# Substitutions in a minibinder for an actinomycete NADH pyrophosphatase

A leucine in the target's N-terminal helix stood out at this site, ringed by hydrophobic side chains from the starting binder. The target was an NADH pyrophosphatase from Actinomycetes, possibly one domain of it, and the binder had 81 residues. Nothing was measured in a laboratory: both the structures and the effects of substitutions were computed.

Target sequence: MTVEELKTAVPRVQLVIGIIRRGNEILLVQESLGANGEILWSLPGGGVEDGELMHEALRREIQEETGLLIGDPVRTAFLMHIDSEQYPSALAVAFEIDEWSGSVAPGDDDIKQAAFFTLSDALKLLGELDSATQREPIVGYLTGGAAPGTTWLYRNRGKVETLVARW

Starting binder: KLKRDNMNPEEVAELIRRERPGFKVRVSDEGRLEFETEDGKVVAERWRFRNFPKTLLLELFLRDLDTGEEFILRVFVPDVR

Predicted complex (target, then binder):
Amino acid sequence: MTVEELKTAVPRVQLVIGIIRRGNEILLVQESLGANGEILWSLPGGGVEDGELMHEALRREIQEETGLLIGDPVRTAFLMHIDSEQYPSALAVAFEIDEWSGSVAPGDDDIKQAAFFTLSDALKLLGELDSATQREPIVGYLTGGAAPGTTWLYRNRGKVETLVARW
Amino acid sequence: KLKRDNMNPEEVAELIRRERPGFKVRVSDEGRLEFETEDGKVVAERWRFRNFPKTLLLELFLRDLDTGEEFILRVFVPDVR
């Protein structure tokens, strides 16, 4: 590796996201999401670690964030591929989860919460996410505006987020 | 799961090696991170974690010891709190 290769290195991340329902309700987590520690509600999930398949990472992250034990995904809800100047190319996969057990117990952070919301309330909270990249695939899936398994491709430059393709 | 509070330089170097195994990094006697490259030496004397959705971003403030050029190396660290 040269100095120029180190200077131009871009971090890469693989993320998994869980859609967990209780009747007509959807589980959300409240977490610190911005550079200023802004606290927002979003779907639970996190990064895939070395040696994990996606469903293993999701089970670990859901347990860590919410205390719940989940079964295997029943479907891929959506995929996102994001090319960003400030952040590395990110690949995120969201999964629908039908089977889970336990009681919601949020993580150790006192400001971090986890709760079930009606679909209407969840859509309202998720609509407050600043990023169209975060907002559009989730809302599209939850409302039926996009087919399950839709892939969303974004190219983000500065504050401009561009949906390049959707299939 | 690693915790970002009180993380010492060697713990940071271990994170970098794990997340970016192609990076050859060590900690100097003075506690700075030193990156070994084919054509120069790059160091970091400070770093920070930034909150991001579903993960943390480690930012390393690097300096090329031969040219004096400064730049930022970014590493996602999904298992750090």

Each mutant was made from the running best and compared with it. Substitutions were carried forward only where stated.

## T37K and L73V

With T37K and L73V, the design ranked worse than the start. Binder Thr37, on strand 2, had rested against target Thr2 and Val3, and binder Leu73, on strand 6, against target Leu6. Adding a long, charged side chain while shortening the leucine may have loosened this patch, but the mutant could not be placed reliably.

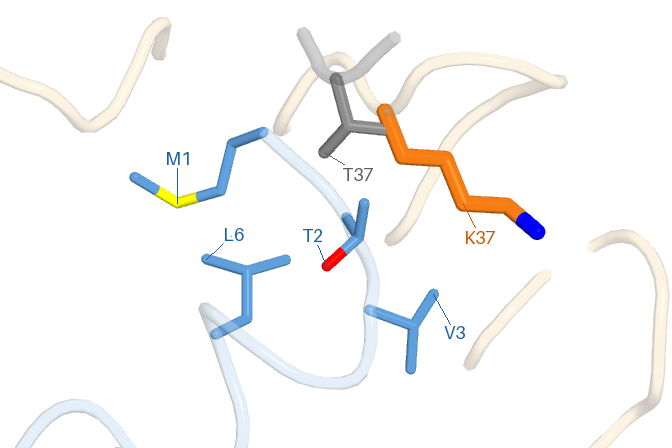
T37K beside target Met1, Thr2, Val3 and Leu6, with the old side chain gray, the new one orange and target residues blue. These views use one predicted model apiece and draw its polar contacts as dashes; a bond that most other predictions lack is treated as absent in the text.

## K54H and L62V

K54H with L62V came out behind in the prediction. From a binder loop, Lys54 had formed a salt bridge to target Glu31 and hydrogen bonds to target Ser42 and the Leu43 backbone. Binder Leu62, on strand 5, had touched target Leu6. Histidine, shorter and mostly neutral, probably could not replace the lysine, though no dependable complex emerged and the valine may share the blame.

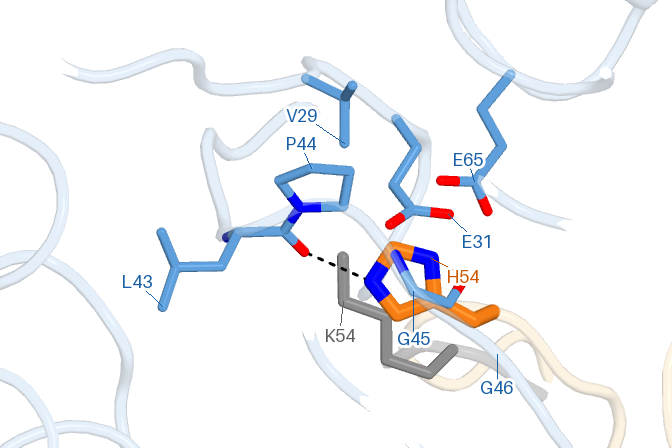
K54H near target Glu31, Leu43, Gly45 and Gly46.

## R50Y and L73Q

R50Y and L73Q greatly improved the modelled interface, and this mutant became the running best. On binder strand 4, Arg50 had only grazed target Ala35, whereas tyrosine lay against target Gly34, Ala35 and Tyr87. Its neighbour Asn51 gained a main-chain hydrogen bond with target Gly34.

Binder Gln73 traded leucine's packing for hydrogen bonds to the backbone of target Leu6, Lys7 and Ala9, plausibly satisfying polar groups exposed at the helix end. Either substitution, or both, could explain the gain.

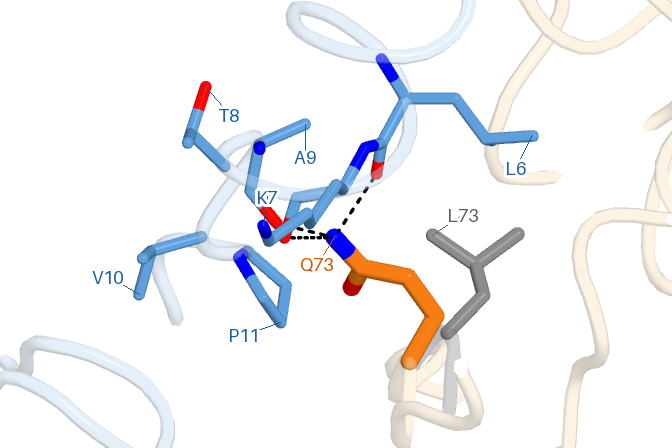
L73Q alongside target residues Leu6 through Pro11.

## K41I and P78K

The mutant carrying K41I and P78K ranked better and took over as the running best. Binder position 41, on strand 3, made no lasting target contact with either side chain. In the binder's tail, Pro78 had touched target Gly47 and Glu49, and lysine kept only the glutamate. A positive charge may suit that acidic neighbour, although no salt bridge appeared.

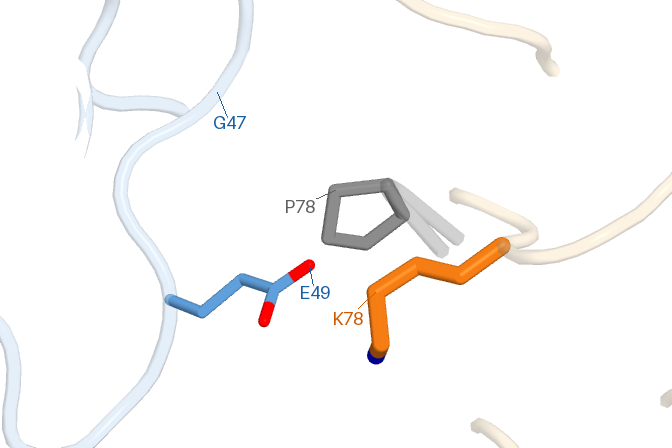
P78K beside target Gly47 and Glu49.

## Y50K

Y50K alone made the design far less likely to bind, by the model. The binder lost the ring's packing against target Gly34, Ala35 and Tyr87, and lysine merely brushed target Gln86 and Tyr87. Binder Arg48 and Asn51 lost contacts too, suggesting that the broad ring had helped seat this whole strand.

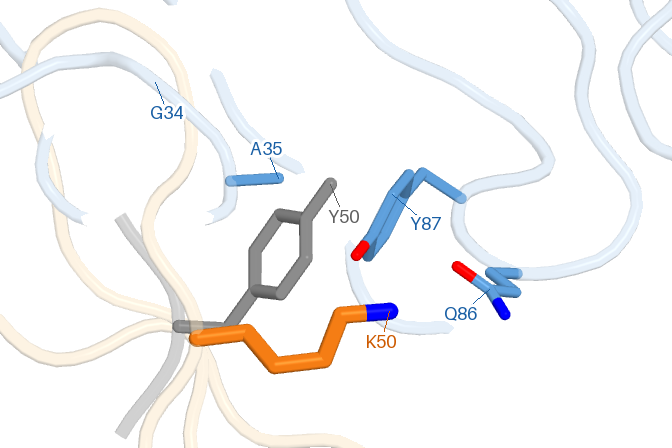
Y50K among target Gly34, Ala35, Gln86 and Tyr87.

## D39L and R81K

The modelled interface deteriorated sharply with D39L and R81K. Asp39, in a binder loop, had touched target Thr2 and Val3 and hydrogen-bonded to the Val3 backbone. Leucine, whose side chain cannot make that bond, found no stable contact. Binder residue 81 only skimmed the target around Asp108 before and after, so losing the aspartate seems the likelier cause.

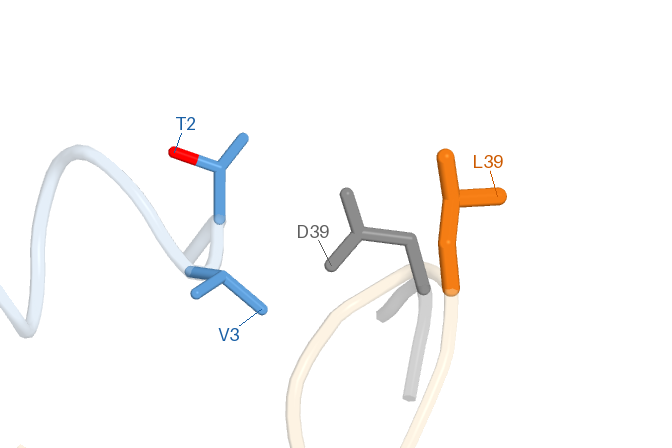
D39L next to target Thr2 and Val3.

## N51I and E59F

N51I with E59F fell far behind in the prediction. Binder Asn51 had lain along target Ser32, Leu33 and Gly34, hydrogen-bonding to the glycine's backbone, while binder Glu59, on strand 5, scarcely reached target Tyr87. Both became hydrophobic, but without a trustworthy placement the cause remained unclear.

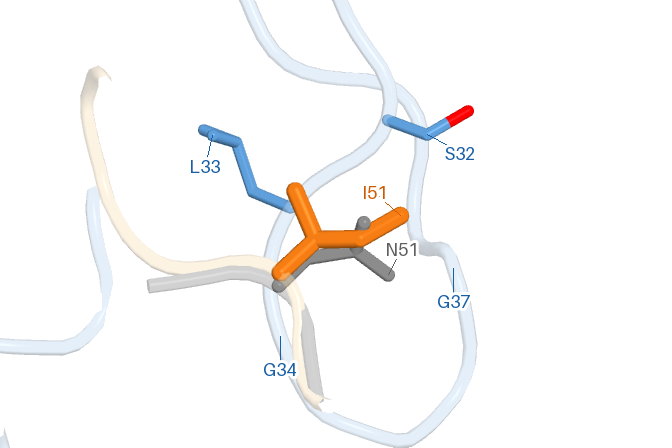
N51I near target Ser32, Leu33 and Gly34.

## N51G and F76Y

Together, N51G and F76Y ranked far worse. Binder Gly51 kept the main-chain bond to target Gly34 but lost asparagine's other contacts. On binder strand 6, Phe76 had touched target Pro11, Arg12, Val13 and Pro88, and tyrosine retained only Val13. Glycine may have loosened its strand, or the added hydroxyl may have fitted poorly.

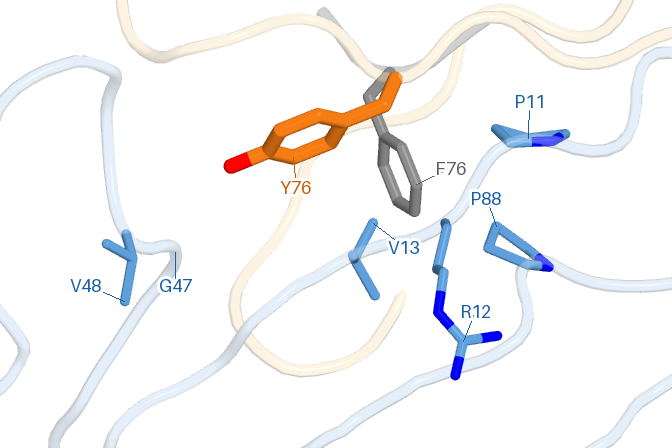
F76Y with target Pro11, Arg12, Val13 and Pro88.

## D64F and R81N

D64F and R81N were predicted to diminish binding. On binder strand 5, Asp64 had hardly reached target Val3, while phenylalanine leaned on target Val3 and Lys7. Binder residue 81 lost its faint contact with target Asp108. Binder Phe23, Thr37 and Glu38 gave up contacts near the target's N terminus as others formed, so the ring may have disturbed an existing fit.

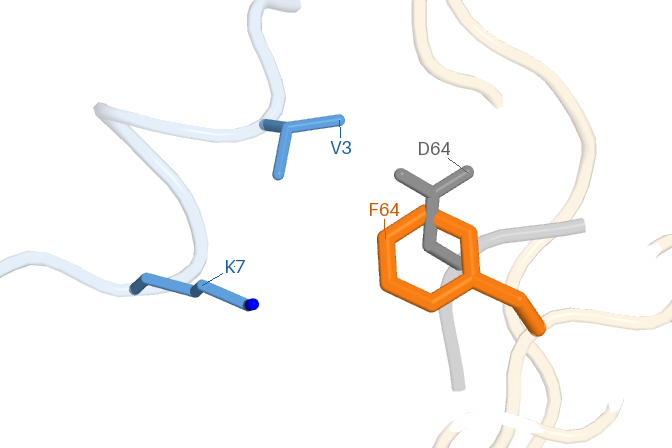
D64F beside target Val3 and Lys7.

## Y50R and G68D

Y50R paired with G68D ranked far worse. Binder Arg50 hydrogen-bonded to the target's Ala35 backbone but did not reproduce the tyrosine's packing. Binder position 68, on strand 6, had no persistent target contact either way. The losses at neighbouring residues matched those of Y50K, pointing again to the missing ring.

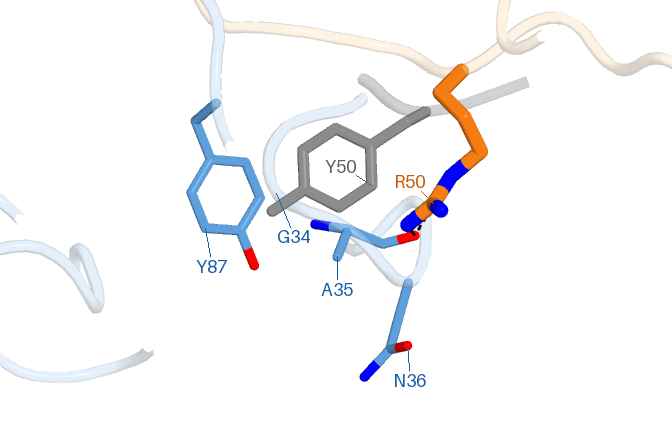
Y50R near target Gly34, Ala35 and Tyr87.

## F76A

F76A by itself was predicted to boost binding greatly and gave the next running best. Alanine only grazed target Pro11 and Val13, surrendering the ring's packing. Elsewhere, binder Lys54 gained contact with target Leu15, while binder Asn51 and Lys54 each lost some hydrogen bonding. The contacts do not readily explain so large a gain; perhaps the ring had crowded the interface.

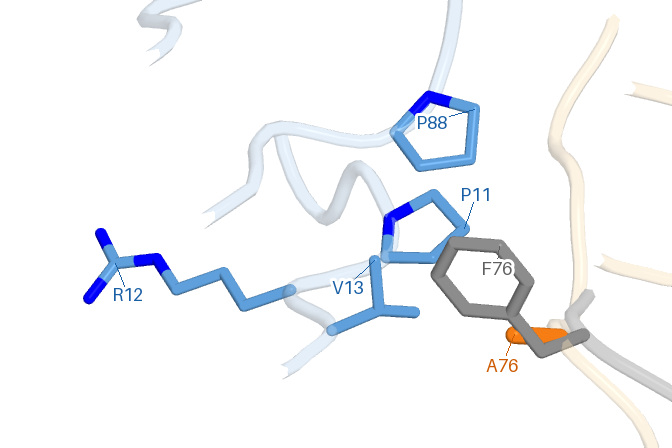
F76A facing target Pro11, Arg12, Val13 and Pro88.

## N51K

N51K left the prediction essentially unchanged and was not kept. The binder's new lysine preserved the contact with target Leu33 and the main-chain bond to Gly34, adding a salt bridge to target Glu31 and contact with Asp110. Binder Lys54 already paired with that glutamate, which may be why another charge added little.

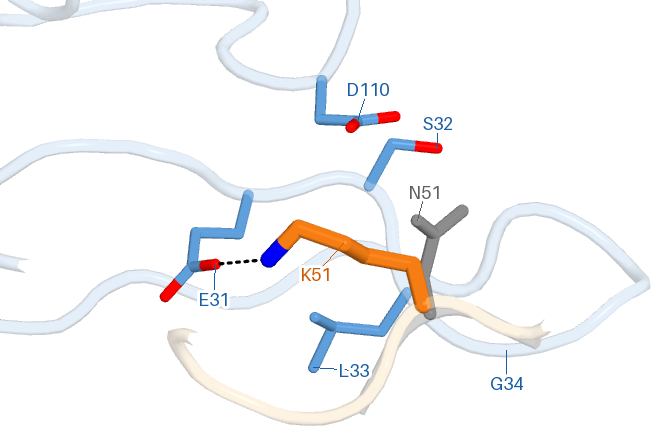
N51K among target Glu31, Leu33, Gly34 and Asp110.

## E38K

The charge reversal E38K ranked about level, leaving the running best in place. This binder loop residue lost its contact with target Thr2 and its side-chain hydrogen bond to target Met1, but still lay against Met1 and bonded to it through the main chain. The backbone apparently mattered more than the charge.

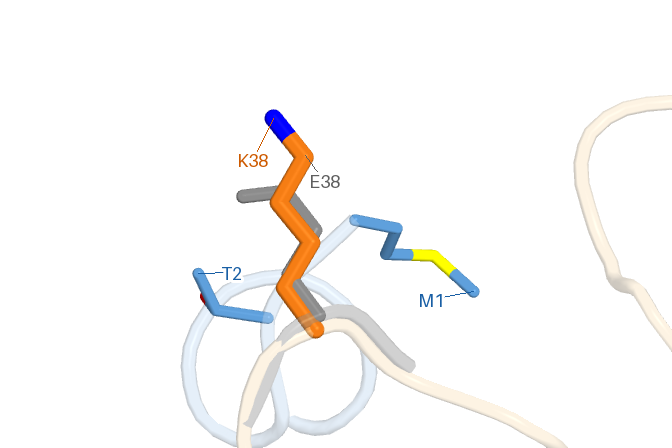
E38K beside target Met1 and Thr2.

## T37F and D64L

With T37F and D64L, the model judged binding much less likely. Binder Thr37 had sat against target Thr2 and Val3, with binder Asp64 just within reach of that valine. No reliable complex was obtained, but larger hydrophobic groups may have overfilled this corner.

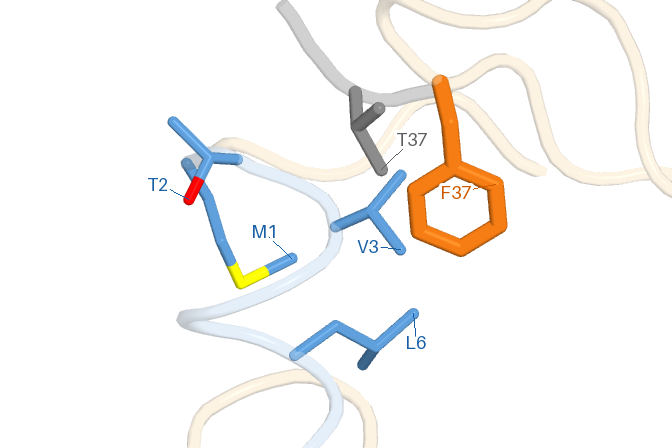
T37F laid onto the earlier design's pose, near target Met1, Thr2, Val3 and Leu6.

## Y50R and N51K

Combining Y50R and N51K put the design behind in the prediction. Binder Arg50 touched and hydrogen-bonded to target Tyr87 but left Gly34 and Ala35. Binder Lys51 formed a salt bridge with target Asp110, approached the like-charged target Lys112 and lost the main-chain bond to Gly34. Since N51K alone was neutral, removing the tyrosine probably drove the decline.

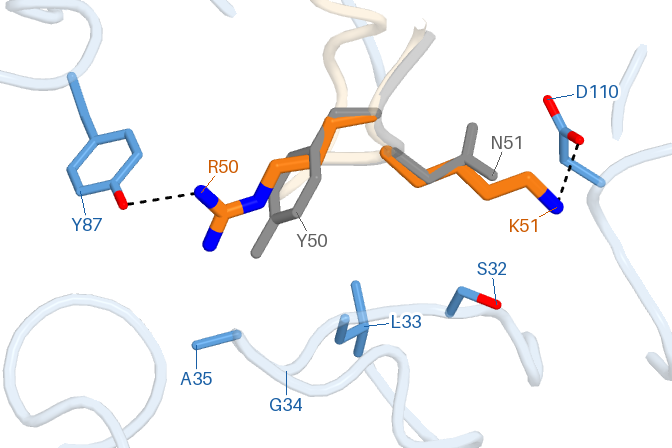
N51K and Y50R with target Ser32, Gly34, Ala35, Tyr87 and Asp110.

## E38L and L57D

The modelled interface deteriorated severely under E38L and L57D. Binder Glu38 had held target Met1, and binder Leu57, on strand 5, had rested on target Pro88. The mutant's placement was uncertain. Position 38 had tolerated lysine, so I suspect the charge introduced beside the nonpolar proline, although neither substitution was tested alone.

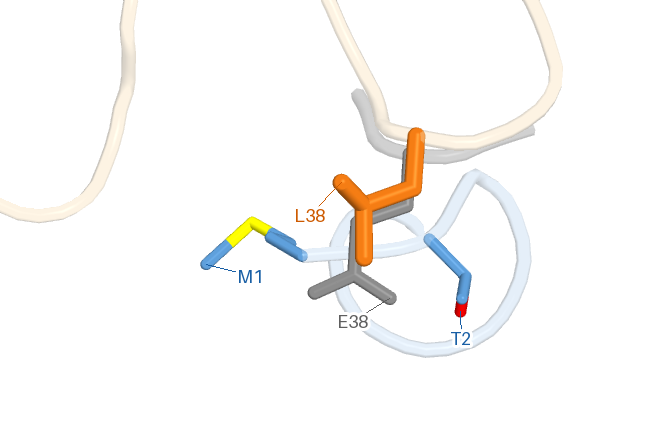
E38L next to target Met1 and Thr2.

## V42Y and R74I

V42Y with R74I ranked far worse. On binder strand 3, Tyr42 touched target Val3 and Leu6 as valine had, but nearby hydrogen bonds to target Met1 and Lys7 were lost, suggesting crowding. On binder strand 6, Ile74 kept target Pro11 and Tyr87 and gained Pro88, but lost arginine's packing and hydrogen bond with target Gln86. Either change could have been responsible.

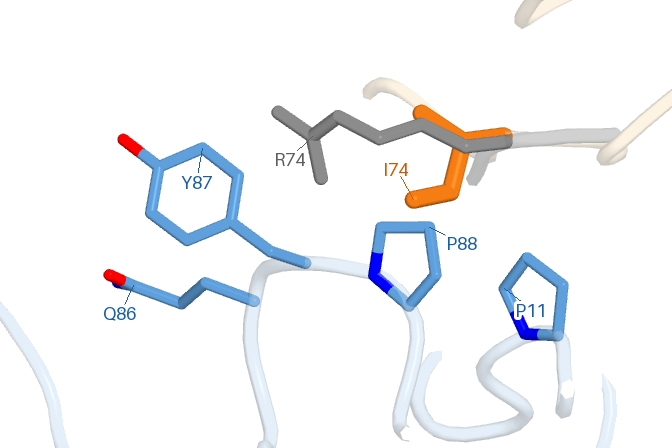
R74I among target Pro11, Gln86, Tyr87 and Pro88.

## The design with K41I, R50Y, L73Q, F76A and P78K

The overall best was the F76A mutant, which also carried K41I, R50Y, L73Q and P78K. It ranked far better than the start, with a confidently predicted interface.

Final binder: KLKRDNMNPEEVAELIRRERPGFKVRVSDEGRLEFETEDGIVVAERWRFYNFPKTLLLELFLRDLDTGEEFIQRVAVKDVR

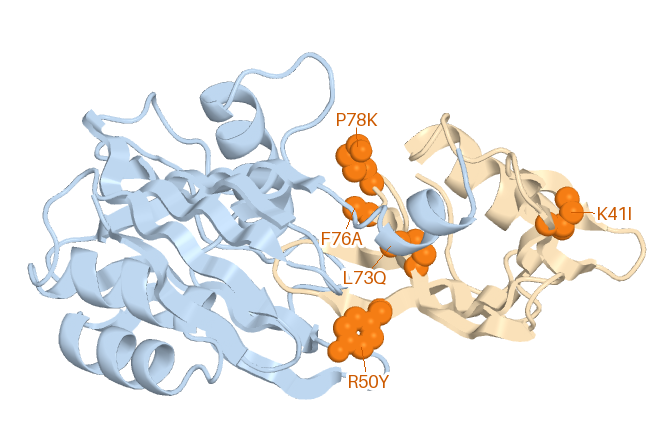
The whole final complex, with the target pale blue, the binder pale orange and side chains that differ from the start as orange spheres.

At the target's N-terminal helix, the predictions favored hydrophobic cover for Leu6 from binder Phe23, Val42 and Phe71, edged by Asp39 and Gln73, whose polar side chains bonded to the target backbone. Around target Gly34, Ala35 and Tyr87, they favored tyrosine at binder position 50 over lysine or arginine. Opposite target Pro11 and Val13, they preferred a small alanine to a ring at binder position 76.

The best model also placed binder Lys54 against target Glu31, binder Leu57 on target Pro88, binder Arg74 at the target's Gln86 backbone and binder Lys78 beside target Glu49, though these positions were only changed in pairs. Binder positions 38 and 51 bonded through their main chains and accepted lysine without benefit. The predictions argued most directly against losing the ring at binder position 50 or keeping one at 76 and, more tentatively, against extra bulk at 37, 42 and 64, a hydrophobic residue at 39 or an acid at 57.